# Interface changes in a nanobody designed against YrdB

The target was the uncharacterized protein YrdB from Escherichia coli.

Target sequence: MNQAIQFPDREEWDENKKCVCFPALVNGMQLTCAISGESLAYRFTGDTPEQWLASFRQHRWDLEEEAENLIQEQSEDDQGWVWLP

Starting nanobody, numbered sequentially along its chain: EVQLLESGGGEVQPGGSLRLSCAASGFTVSDSYMSWYRQAPGKQREWVSVISPKGRTYYAESVKGRFTISRDNAKNTLYLQMSSLRAEDTAVYYCAKIEYSGSGPPSYYWGQGTLVTVKP

Folding the sequences together gives this model.
């Protein structure tokens, strides 16, 4: 009855959307979670995609917990992506 | 038209408290991600706290346990209760509405800011 949400240990920079994106598996089905480089800069500083990826990796557990809450609230955009603020 | 008007800033001694307010118009505060940011002189604007439409709150590590974000839906107003203030909390504090457009990353509407000075 409860959703099983898992986060594979993968992340990448999406140049078109200017974000770090990372998958979530919700009962085995994949969703894309994302946080913009701008948001990562406000949270943890950084000026480049490489620095924003490093910030994501350093704070992964907190960011994935936030993403999990958004998924449970069904906060997907029109393309099925879940965006952290 | 979205408008955000911060107030409540001022000078305070270390260990003191302040409550910042952000009066919002042109939208309903409880329907949006609402957030506080701050910018100290010579530094980048940094995230402080966010409250989701459903009332979940998140805090930057540097303020966790000392600051509380809240809102009053009847007054359409966002608050930041700051306690145990330190010199490093000196900054201009900005209220922000985080706008989701239906696809892609969200964008920000900013207030003009209110200055908080914690005297050394």

All structures and binding outcomes were computed predictions, not measurements.

## CDR2 and CDR3 contacts

Variant 1 combined Pro53Thr and Tyr58Phe in the binder's CDR2 with Gly102Arg in CDR3. Pro53 had no stable contact, Tyr58 lay against target Glu66 and hydrogen-bonded to Asn69, and Gly102 paired backbones with target Asp78. Carrying these changes, the binder was predicted to bind slightly better and became the running best. Phe58 spread across the target helix at Glu65, Glu66 and Asn69, Thr53 grazed target Glu73, and Arg102 added a salt bridge to target Asp78. Broader packing or charge pairing may have helped, but neither was isolated.

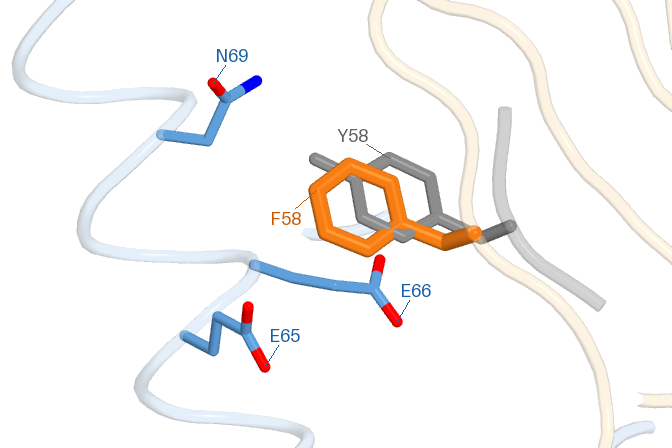
Tyr58Phe beside target Glu65, Glu66 and Asn69, with the old side chain gray, the new one orange and target residues blue. Only one of the repeated predictions is pictured each time, with dashes for its possible hydrogen bonds; the text goes by what most predictions agree on, which may be fewer bonds.

Variant 2 introduced Lys54Ile in CDR2 and Tyr100Phe and Tyr108Asp in CDR3. Lys54 had rested on target Glu73 and Tyr108 on target Tyr42, while Tyr100 contacted target Trp83 and hydrogen-bonded to its backbone. Predicted binding under these changes was severely impaired. The binder could not be placed reliably, so contacts offered no explanation.

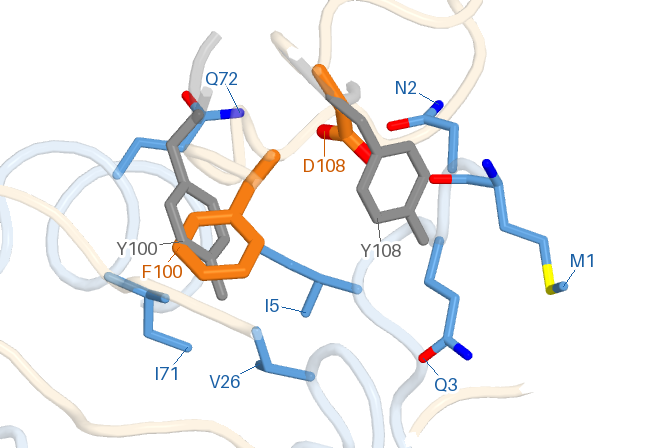
Tyr100Phe and Tyr108Asp, with the earlier binder superposed on the new pose, near target Met1, Gln3, Ile5, Val26 and Ile71.

Variant 3 made Lys54Leu and Thr57Ala in CDR2 and Ile98Val in CDR3. Lys54 had contacted target Glu73 and Ile98 target Pro85, whereas Thr57 had no consistent partner. The effect on predicted binding was favorable, and all three were carried forward. Leu54 and Val98 kept the same partners and Ala57 gained none, leaving the improvement unexplained.

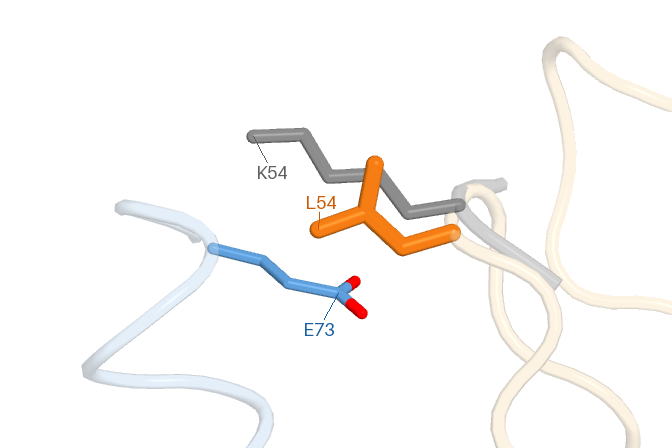
Lys54Leu beside target Glu73.

## CDR3 and the surface around target Trp83

Variant 4 altered CDR3 with Tyr100Ile, Gly104Glu and Pro105Glu. All three original residues had engaged target Trp83, and the Gly104 backbone also bonded to target Asp77. With these changes, the binder was predicted to bind far worse than the running best. No dependable pose emerged. The glutamates may have been repelled by target Asp77 and Asp78, or the loop may have lost its shape.

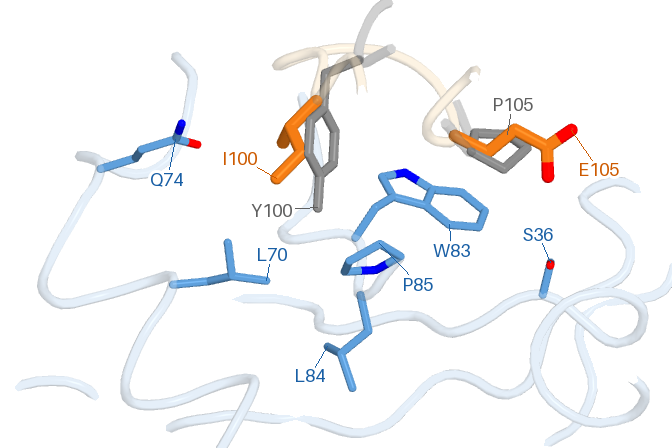
Tyr100Ile and Pro105Glu near target Leu70, Trp83, Leu84 and Pro85.

Variant 5 paired Gly104Trp with Pro105Ile, again replacing neighbors of target Trp83. Modelled binding was strongly impaired. Trp104 contacted target Gln79, Gly80, Trp81 and Trp83, and Ile105 stayed against target Trp83, but the backbone bonds to target Asp77 and Asp78 disappeared. Glycine permits unusual backbone angles and proline restricts them, so the original pair probably shaped a turn that extra packing could not replace.

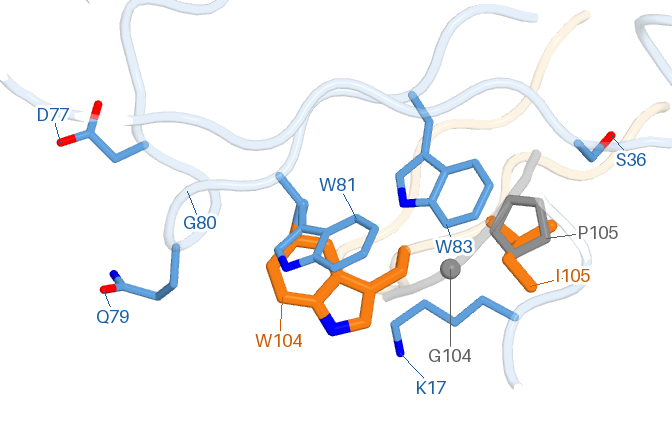
Gly104Trp and Pro105Ile near target Asp77, Gln79, Gly80, Trp81 and Trp83.

Variant 6 combined Tyr100Phe and Arg102Ser, removing the hydroxyl bonded to target Trp83 and the charge paired with target Asp78. The predicted effect was roughly neutral, and the running best stood. Phe100 settled against target Pro85, while Ser102 retained the backbone bond to target Asp78. Neither lost side-chain interaction appeared essential.

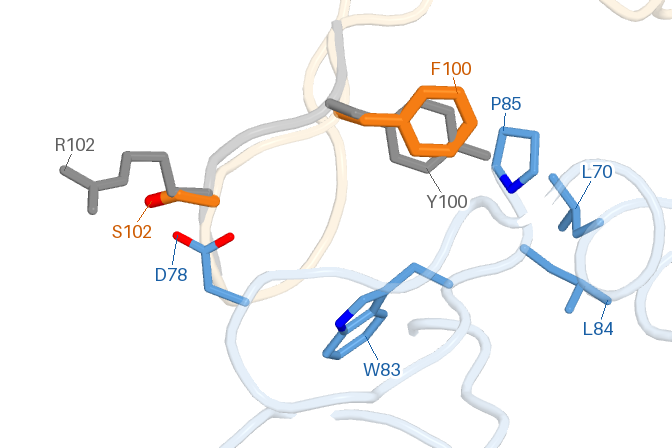
Tyr100Phe and Arg102Ser near target Asp78, Trp83 and Pro85.

Variant 7 comprised Leu54Arg, Ala57Thr and Tyr100Phe. Leu54 had touched target Glu73 and Tyr100 target Trp83, while Ala57 lacked a partner. The binder was predicted to bind much like the running best, which was retained. Arg54 hydrogen-bonded to target Gln72 and Glu73, and Phe100 met target Leu70 and Pro85. This nonpolar packing may have offset the missing hydroxyl.

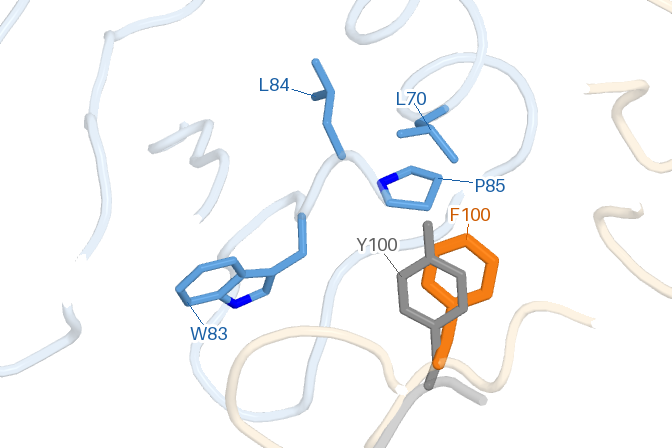
Tyr100Phe among target Leu70, Trp83, Leu84 and Pro85.

Variant 8 introduced Thr53Lys in CDR2 and Pro106Tyr in CDR3. In the running best, Thr53 hydrogen-bonded to target Glu73 and Pro106 lay against target Trp83. Computed binding under this pair was greatly impaired. Tyr106 reached target Ser36, Trp83, Leu84 and Pro85, but Lys53 only skimmed target Glu73 and Ser75, and binder Tyr33 lost its bond to target Glu73. Disturbed hydrogen bonding or a less rigid loop may have outweighed the added contacts.

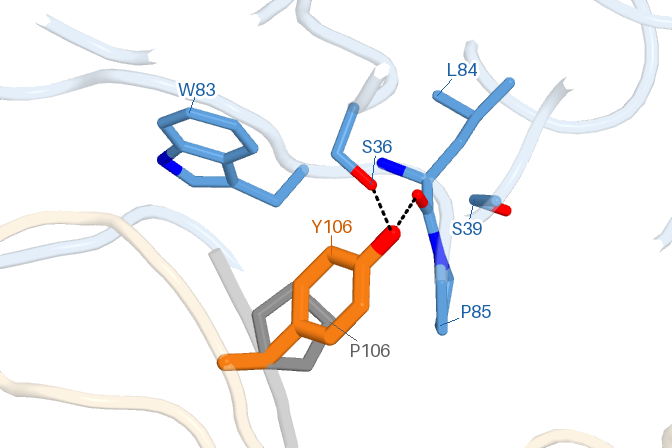
Pro106Tyr near target Ser36, Trp83, Leu84 and Pro85.

Variant 9 made Tyr100Trp, Pro106Trp and Tyr108Asn. Tyr100 and Pro106 had contacted target Trp83, while Tyr108 now only brushed target Glu38, Ser39, Tyr42 and Pro85. The effect on predicted binding was highly detrimental. The pose was uncertain, although two bulky indole rings could have crowded the target strand.

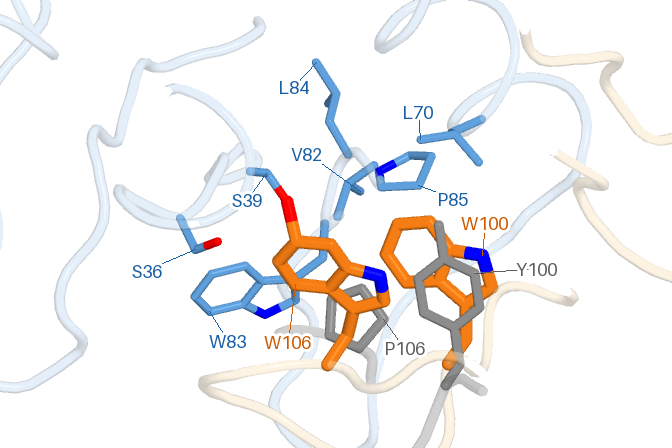
Tyr100Trp and Pro106Trp near target Ser36, Leu70, Trp83 and Pro85.

Variant 10 combined Leu54His, beside target Glu73, with Tyr100Ile, beside target Trp83. Carrying both, the binder was expected to bind far worse than the running best. His54 kept its partner, but Ile100 scarcely reached target Asp77 and Trp83, and binder Tyr33 and Thr53 lost their bonds to target Glu73. Since Phe100 had been tolerated in variants 6 and 7, loss of the flat ring was a plausible cause, though His54 could have contributed.

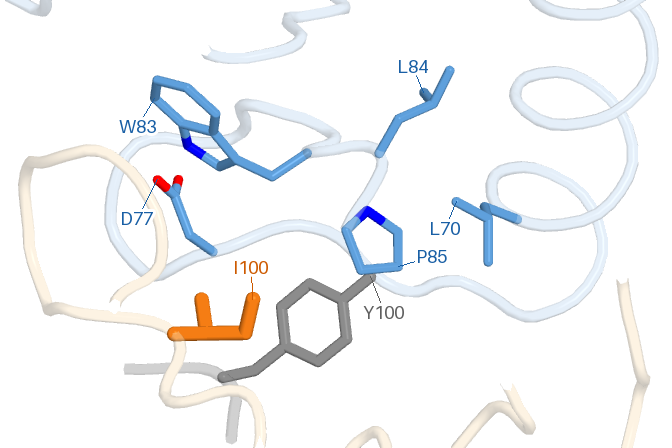
Tyr100Ile near target Leu70, Asp77, Trp83 and Pro85.

## CDR1, CDR2 and the target helix

Variant 11 introduced Ser52Arg and Arg56Leu in CDR2 and Ser103Arg in CDR3. Ser52 had hydrogen-bonded to target Glu73 and Arg56 to target Asn69 and Gln72, while Ser103 grazed target Asp77 and Gln79. Predicted binding was severely impaired, and no reliable complex was obtained. Disruption of the polar contacts along the helix was one possible cause.

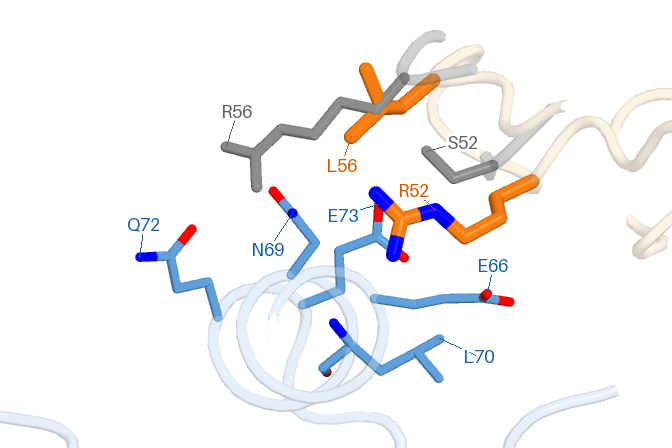
Ser52Arg and Arg56Leu near target Glu66, Asn69, Gln72 and Glu73.

Variant 12 made only Ser32Tyr, at a CDR1 position without stable target contact. Its computed effect on binding was about neutral, and it was not kept. Tyr32 also found no partner, which probably explained the tolerance.

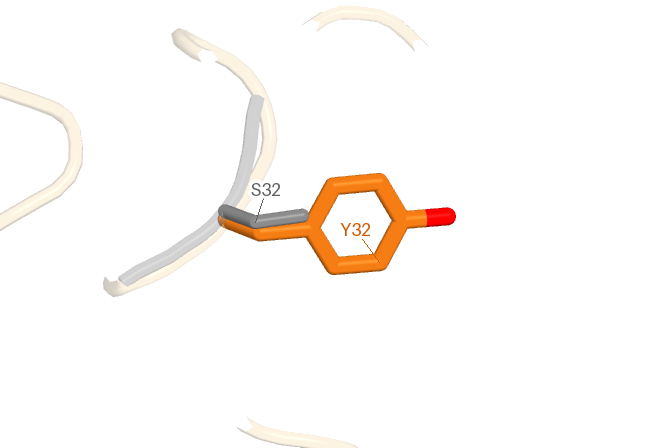
Ser32Tyr, with no target residue near enough to be drawn.

Variant 13 combined Thr53Pro, Phe58Tyr and Arg102Ser. Thr53 had bonded to target Glu73, Phe58 had covered target Glu65, Glu66 and Asn69, and Arg102 had paired with target Asp78. The binder was predicted to bind worse than the running best. Pro53 made no lasting contact, Tyr58 resumed its starting contacts, and Ser102 kept only the backbone bond. Binder Tyr33 and Ser52 also lost the bonds to target Glu73 that they had gained in variant 1. Because variant 6 had tolerated Ser102, the CDR2 reversions seemed the likelier cause.

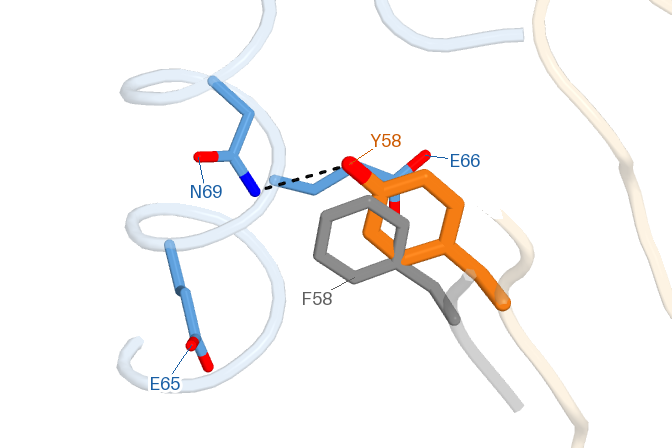
Phe58Tyr beside target Glu65, Glu66 and Asn69.

Variant 14 made the single change Leu54Tyr, at a residue resting on target Glu73. Modelled binding was slightly improved, and this became the running best. Tyr54 kept that contact, while binder Arg56 exchanged hydrogen bonds to target Asn69 and Gln72 for a salt bridge with target Glu65. The broader ring may have covered the glutamate better, since the same Arg56 exchange had also occurred in neutral variants.

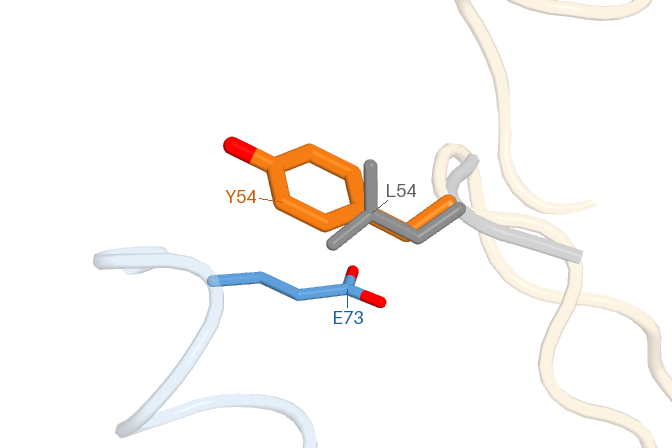
Leu54Tyr beside target Glu73.

## The CDR3 turn and the interface rim

Variant 15 introduced Gly104His alone, where the glycine backbone had bonded to target Asp77 and Trp83. The effect on predicted binding was strongly detrimental. No trustworthy pose remained. Together with variants 4 and 5, this suggested that the turn needed glycine's small size or backbone freedom.

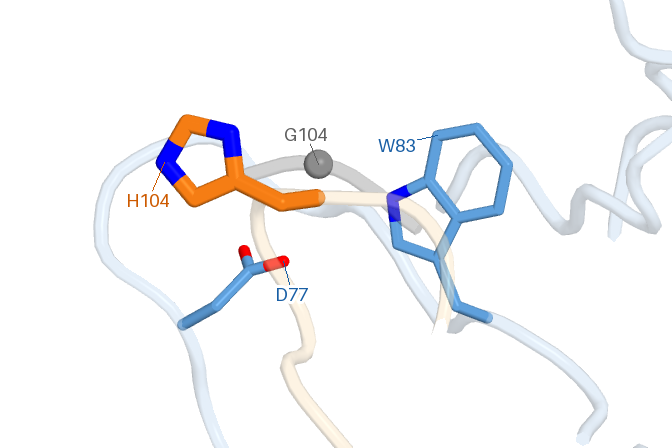
Gly104His near target Asp77 and Trp83.

Variant 16 paired Ser32Tyr with Tyr108Leu. Ser32 had lacked a partner, and Tyr108 had lightly touched target Glu38, Ser39, Tyr42 and Pro85. Carrying both changes, the binder was predicted to bind slightly better than the running best, and both were kept. Tyr32 had no stable contact, and Leu108 only brushed target Tyr42. The earlier neutrality of Ser32Tyr pointed to Tyr108Leu, although the contacts did not explain the gain.

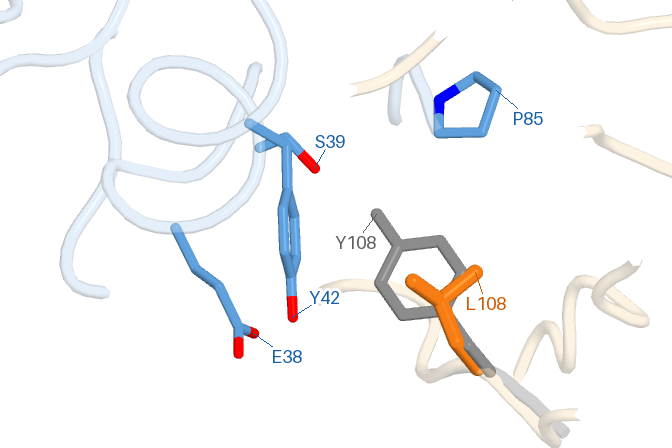
Tyr108Leu near target Glu38, Ser39, Tyr42 and Pro85.

## The whole interface

Variant 16 was the best overall, with far better predicted binding than the start. It carried Ser32Tyr, Pro53Thr, Lys54Tyr, Thr57Ala, Tyr58Phe, Ile98Val, Gly102Arg and Tyr108Leu.

Final sequence: EVQLLESGGGEVQPGGSLRLSCAASGFTVSDYYMSWYRQAPGKQREWVSVISTYGRAFYAESVKGRFTISRDNAKNTLYLQMSSLRAEDTAVYYCAKVEYSRSGPPSLYWGQGTLVTVKP

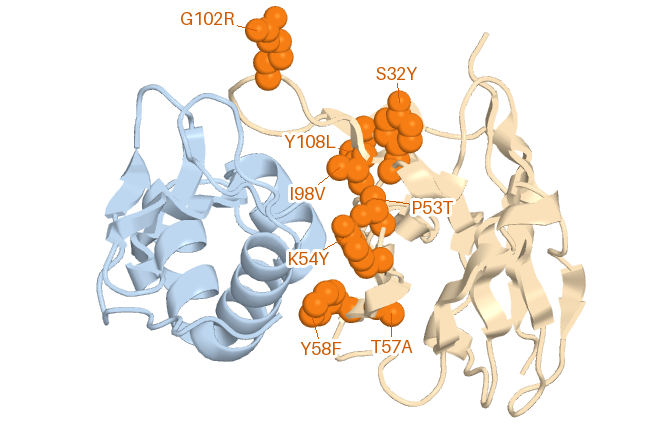
The final complex, with the target pale blue, the binder pale orange and side chains that differ from the start as orange spheres.

The predictions favored a binder whose CDR3 fitted around target Trp83 and made backbone bonds to target Asp77 and Asp78. In the binder, this meant Gly104, probably Pro105 and Pro106, and tyrosine or phenylalanine at position 100, while the charge of Arg102 seemed optional. Along the acidic target helix, they favored hydrogen-bond donors at binder positions 33 and 52, aromatic packing from Tyr54 and Phe58, and a positive Arg56, although only Tyr54 was tested alone. Binder framework residues Tyr37, Arg45, Trp47 and Trp110 surrounded target Tyr42 but were never varied.

The predictions most clearly disfavored replacing binder Gly104. Combined changes also argued against isoleucine at position 100, bulky rings at 106 and disturbing the hydrogen bonds to target Glu73. Preserving the fit of CDR3 appeared to matter more than adding contacts with larger side chains.